Variants of a minibinder against endoribonuclease YbeY

The target was endoribonuclease YbeY from Actinomycetota: MNERTLQRDGVLVEVRDHTRWGANPEAIADLVALVLRGEGVNAAEVGVGLVGEAAMRRLNREQRGVDAATDVLSFPLEEPGEWESPLRSEPGVADLAAQEPPRLLGDVVLCPRQAVRQAMAEGTPPAFEVALLLAHGLLHLLGWEHQEWPGPMALRQGELLSGFDWTRLAGA

The starting binder, and first template, was: MIPLSEETPEQKVELREGLITVGEMFVHNLRALDKHIENFGGQLTPEEIEEQFEKIVKFFLKMADKVLNADS

Computed backbone of the complex, before any changes:
Amino acid sequence: MNERTLQRDGVLVEVRDHTRWGANPEAIADLVALVLRGEGVNAAEVGVGLVGEAAMRRLNREQRGVDAATDVLSFPLEEPGEWESPLRSEPGVADLAAQEPPRLLGDVVLCPRQAVRQAMAEGTPPAFEVALLLAHGLLHLLGWEHQEWPGPMALRQGELLSGFDWTRLAGA
Amino acid sequence: MIPLSEETPEQKVELREGLITVGEMFVHNLRALDKHIENFGGQLTPEEIEEQFEKIVKFFLKMADKVLNADS
Repeated sequence: MNERTLQRDGVLVEVRDHTRWGANPEAIADLVALVLRGEGVNAAEVGVGLVGEAAMRRLNREQRGVDAATDVLSFPLEEPGEWESPLRSEPGVADLAAQEPPRLLGDVVLCPRQAVRQAMAEGTPPAFEVALLLAHGLLHLLGWEHQEWPGPMALRQGELLSGFDWTRLAGA
Repeated sequence: MIPLSEETPEQKVELREGLITVGEMFVHNLRALDKHIENFGGQLTPEEIEEQFEKIVKFFLKMADKVLNADS
């Protein structure tokens, strides 16, 4: 298991990699910071776990009661609506808040092997699928929900990933 | 609930890896709370600190329990 703690401005990311997929923890931290900053979150702590299929099957079956072949799992510590202070999300107003504690958002856990399998079935690059799953899990930590198809969440994922070099997620 | 001694080798791997993942999340979030108290504890009441600690403990202990009982 490789563990890295990385900081991008006010965002602290702990990456715990139990896989052999060759994930680039620097790129993971950059993507986390990109998504959070795009959502107006400038100070946070987030865990990202990369796990095998065994862990994912066990965690998903008990948490959601569903086959999680392609799902990322989010373990949010914040209750819905807890992050609705507009003062922290708006530029300029944040200058008036001398020190705000980082948001303790919780963890996202994903399985790169499942992402590869899904990507092959859809004809998409595996690293792009991992980027989508990570962005998806991060939006869930922030209180987004799947309600409709296609939904605002899926559109937001695409907007946030625009311009991110997802090829960096697979380090070599 | 099936006792650990009766699980297949594959089920034992799943249990171990699931528990490790929950444990890692638990430790991460406790460390994050500790840092928060160190940096901002003067702005928090003892009750607020205890509530945040209890939230983390309850959430991840419930998850560990579900992992232990997942073979039902």

Every structure and effect described here was computed rather than measured.

We began with Met25Arg, and predicted binding was weaker. In the binder's first helix, Met25 had rested against target Phe75 and Asp107. Arginine kept the first contact and formed a salt bridge with Asp107, but the binder shifted, and its Glu14 lost hold of target Ala54, Arg57 and Arg58. The new charge pair apparently did not repay that loss.

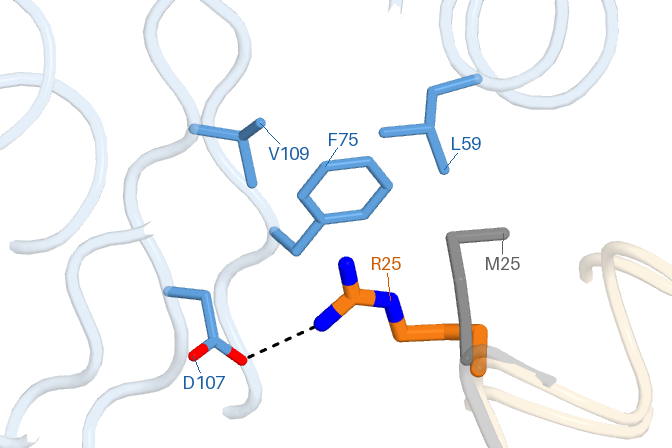
Met25Arg near target Phe75 and Asp107, with the old side chain gray, the new one orange and target residues blue. In every panel, a dashed line is a polar contact in that particular model; only those that persist from model to model count as bonds in the text.

Met25Gln/Phe40Asp was strongly disfavored by the calculation. Both edits put polar groups in place of hydrophobic ones, and binder Phe40 had lain along the target loop at Glu100, Pro101 and Pro102. An aspartate might be repelled by Glu100, but the binder could not be placed reliably, and the two effects could not be separated.

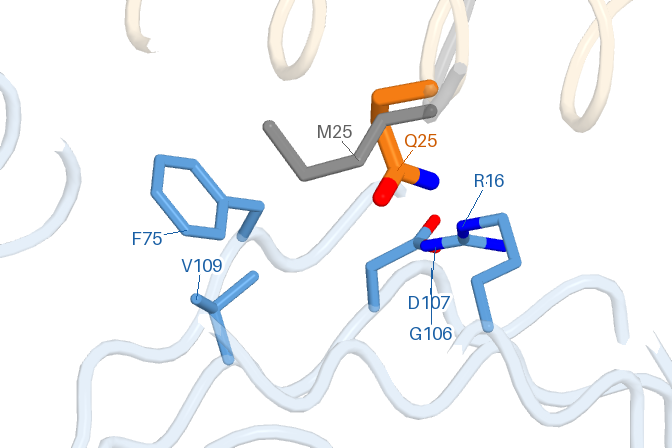
Met25Gln with target Phe75, Asp107 and Val109.

With Ala32Val/Lys66Arg, computed binding went down sharply. Binder Ala32 had touched target Glu45, while Lys66, in the second helix, had touched target Glu62. Branched valine suits a helix less well than alanine, but without a trustworthy complex the cause remained open.

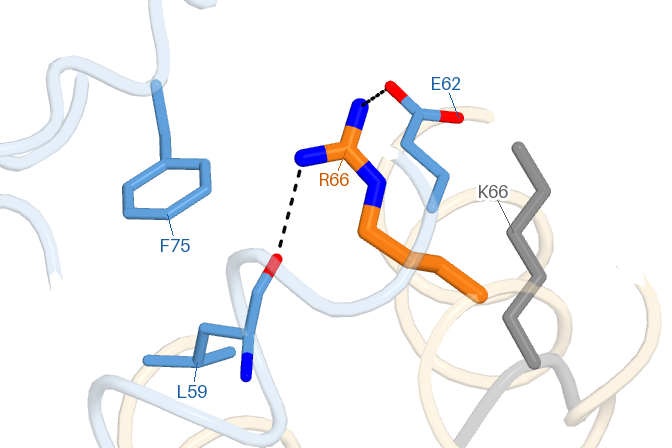
Lys66Arg beside target Leu59, Glu62 and Phe75.

Glu14Leu greatly reduced predicted binding. This first-helix glutamate had made a salt bridge with target Arg57 and leaned on Ala54 and Arg58. The variant had no dependable pose, plausibly because leucine offered no negative charge to an arginine-rich target helix.

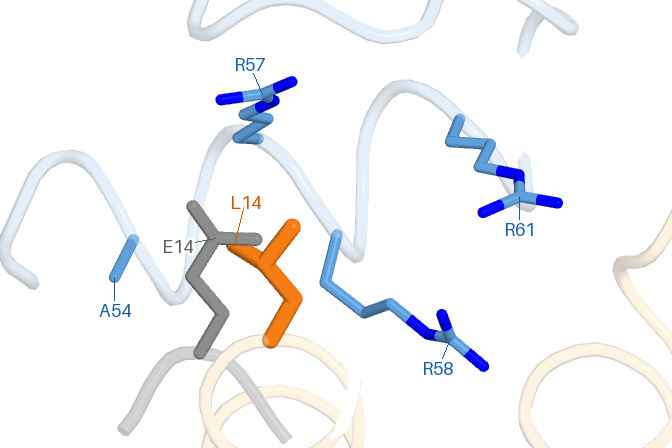
Glu14Leu among target Ala54, Arg57, Arg58 and Arg61.

Next came His36Lys, for which predicted binding was much stronger. Late in the first helix, histidine had simply touched target Pro101. Lysine lay against Pro102 and hydrogen-bonded to its backbone, while binder Leu33 gained contact with target Leu104 and binder Gln43 with Pro101. Its long, flexible chain probably let the amine reach the backbone and seat this loop more closely. This design became the template.

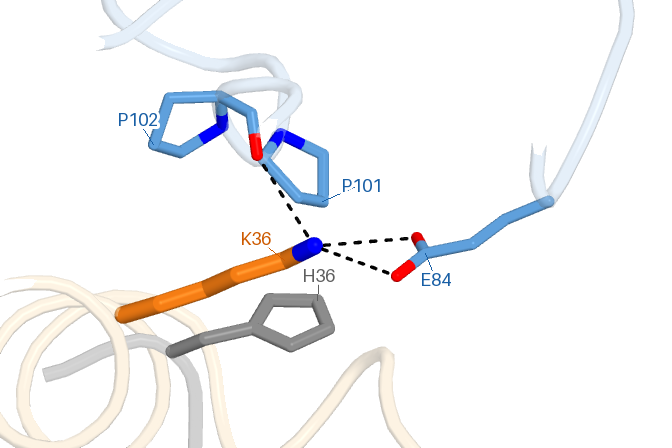
His36Lys with target Glu84, Pro101 and Pro102.

Gln52Asn left predicted binding essentially unchanged. The second-helix glutamine had only grazed target Leu104, whereas asparagine hydrogen-bonded to target Glu78. Salt bridges appeared elsewhere too, so the contacts did not explain the flat result. The edit was not kept.

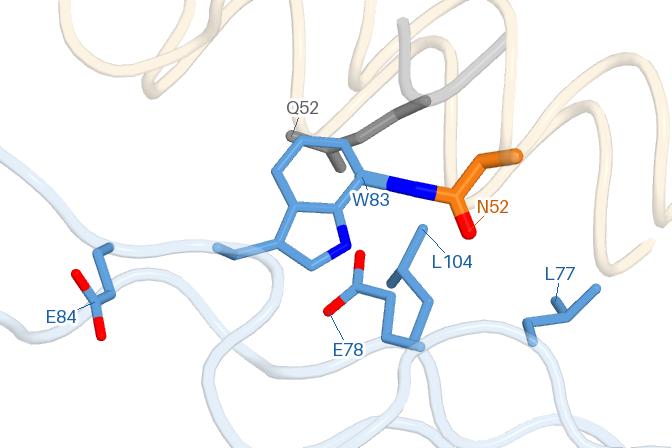
Gln52Asn near target Glu78 and Leu104.

For Thr21Trp/Asn29Tyr, computed binding fell steeply. In the first helix, Thr21 had sat against target Leu59 and Val109, and Asn29 had met target Leu77 and hydrogen-bonded to Asp107. Large aromatic rings may have crowded this face, although no credible pose emerged to show whether either did.

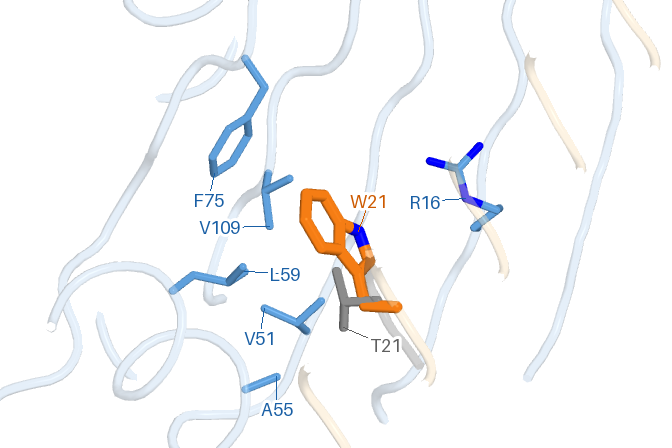
Thr21Trp amid target Leu59, Phe75 and Val109.

Ser72Gln was neither favored nor disfavored by the calculation. The binder's terminal serine had hydrogen-bonded to target Arg61, and glutamine found no lasting partner, suggesting that the bond contributed little. The template kept its serine.

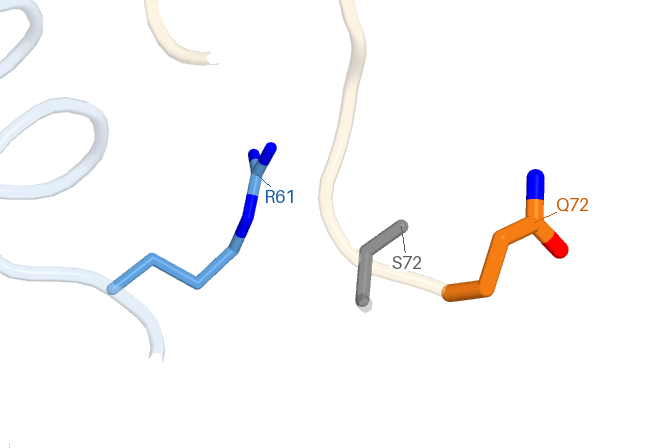
Ser72Gln and target Arg61.

Phe40Met reduced predicted binding. Where phenylalanine had covered target Glu100, Pro101 and Pro102, methionine made no consistent contact. The binder moved, losing the Lys36 hydrogen bond and the contacts of its Leu33 and Gln43. Aromatic rings stack well against proline, and a flexible hydrophobic chain seemed a poor substitute.

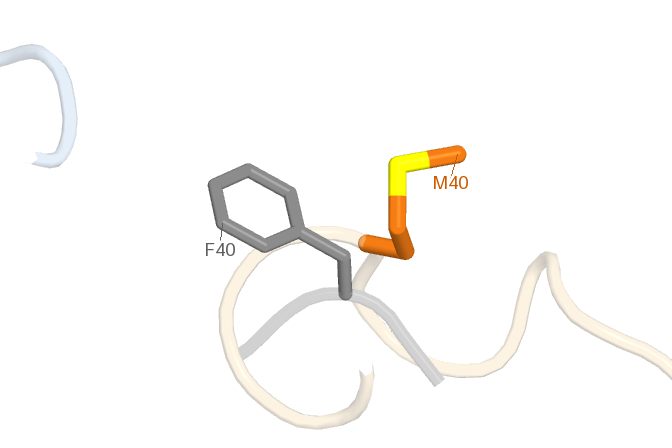
Phe40Met, with no target residue near enough to draw.

With Asn29Gln, predicted binding stayed about the same. The longer amide still hydrogen-bonded to target Asp107 but left Leu77. Elsewhere, binder Leu44 reached target Pro101, while binder Leu33 and Lys35 lost their partners. Gains and losses may have cancelled, and the edit was not carried forward.

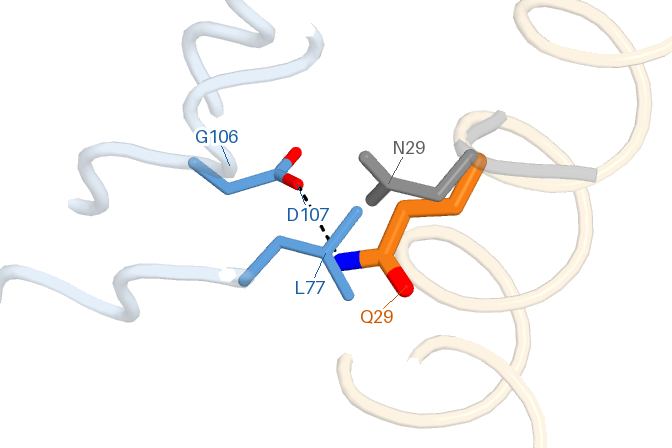
Asn29Gln beside target Leu77, Gly106 and Asp107.

Phe40Val made predicted binding much weaker. Valine failed to hold the target's proline loop, the pose changed, and binder Leu33, Lys36 and Gln43 lost the same contacts as with methionine. Short and branched, valine was presumably even less able to stand in for the broad ring.

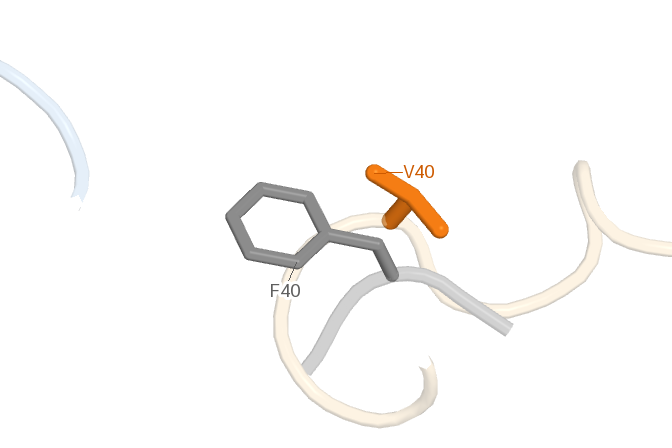
Phe40Val, with no target residue within drawing distance.

Under Lys35Arg/Phe59Ala, computed binding went up. In the first helix, arginine preserved lysine's salt bridge with target Glu45 and added contact with Leu12. In the second, alanine gave up most of phenylalanine's contact with target Phe75, Pro76 and Leu77. Binder Leu44, Gln52 and Lys66 now met target Pro101, Leu104 and Arg61, respectively, though binder Asn29 lost its hydrogen bond to Asp107. Arginine's reach, the room left by the ring, or both may have helped; neither edit was tried alone. Both entered the template.

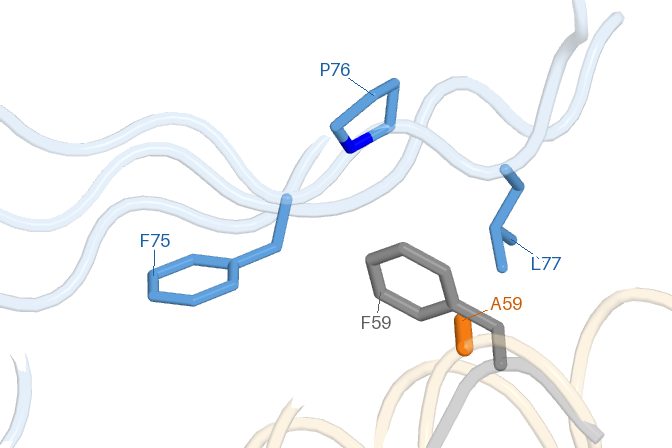
Phe59Ala with target Phe75, Pro76 and Leu77.

Phe40His/Leu68Phe was disfavored by the calculation. Histidine retained target Pro101 and Pro102 but not Gln99 or Glu100, while binder position 68, in the second helix, only brushed target Arg58 before and after. The binder shifted, and its Glu14 lost the salt bridge with target Arg57. A smaller, more polar ring at 40 was the likelier cause, given the other edits there, but this pair could not establish that.

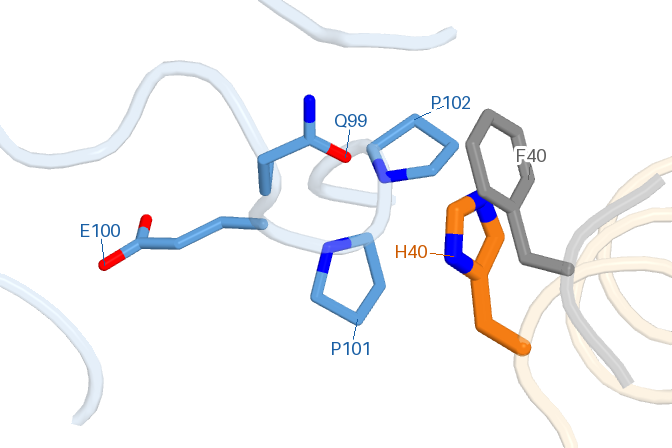
Phe40His alongside target Gln99, Glu100, Pro101 and Pro102.

After Gln43Lys, predicted binding was practically unchanged. From the loop between the binder's helices, lysine kept the contact with target Pro101 and added a hydrogen bond to the Gln99 backbone, while binder Lys66 left target Arg61. Competition from water may have limited the new bond's worth. The template stayed as it was.

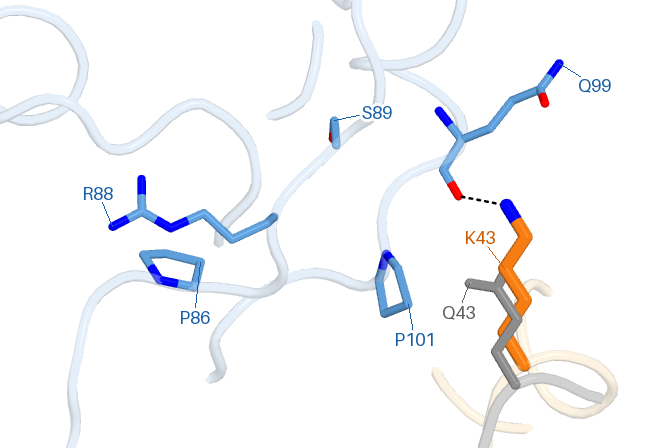
Gln43Lys near target Gln99 and Pro101.

Leu15Gln/Glu17Tyr left computed binding about level. In the first helix, position 15 still touched target Arg58 and position 17 still touched target Ala55. Both sites appeared tolerant of new chemistry, unless opposing effects cancelled. Neither edit was retained.

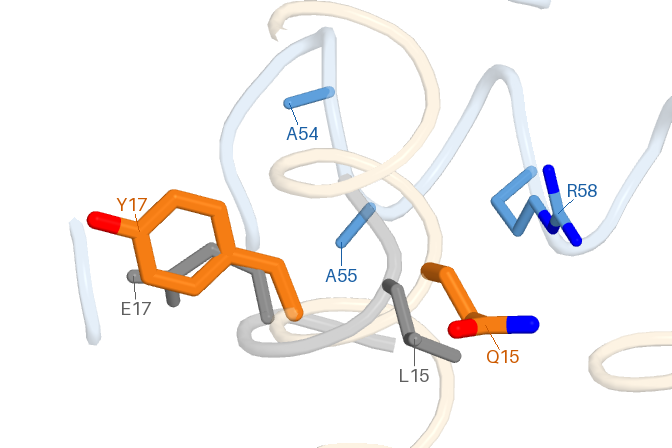
Leu15Gln/Glu17Tyr with target Ala54, Ala55 and Arg58.

The best design overall carried Lys35Arg/His36Lys/Phe59Ala, with a confidently modelled interface and much stronger predicted binding than the start: MIPLSEETPEQKVELREGLITVGEMFVHNLRALDRKIENFGGQLTPEEIEEQFEKIVKAFLKMADKVLNADS

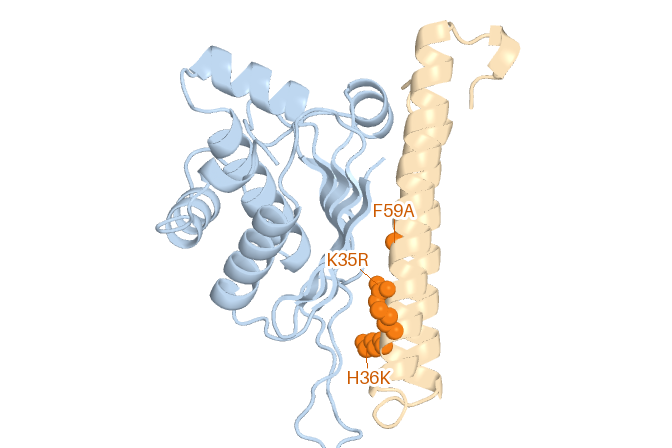
The whole complex, with the target pale blue, the binder pale orange and the Lys35Arg/His36Lys/Phe59Ala side chains as orange spheres.

Taken together, the predictions favored a binder that held the target's proline loop with phenylalanine at position 40 and with lysine at 36, which reached the backbone. At the other end of the same binder helix, they favored an acidic residue at 14, facing target Arg57. Between these anchors, the preferred design had hydrophobic Met25 against target Phe75 and modest side chains at binder positions 21, 29 and 32, though the case against bulk there came only from paired edits. Arginine at 35, facing target Glu45, and alanine at 59 were favored as a pair.

The predictions argued against replacing the binder's Phe40, making its Glu14 hydrophobic or putting arginine at 25. Binder positions 15, 17, 43, 52 and 72 tolerated the edits tried, and an extra hydrogen bond at 43 or 52 was not enough to improve predicted binding.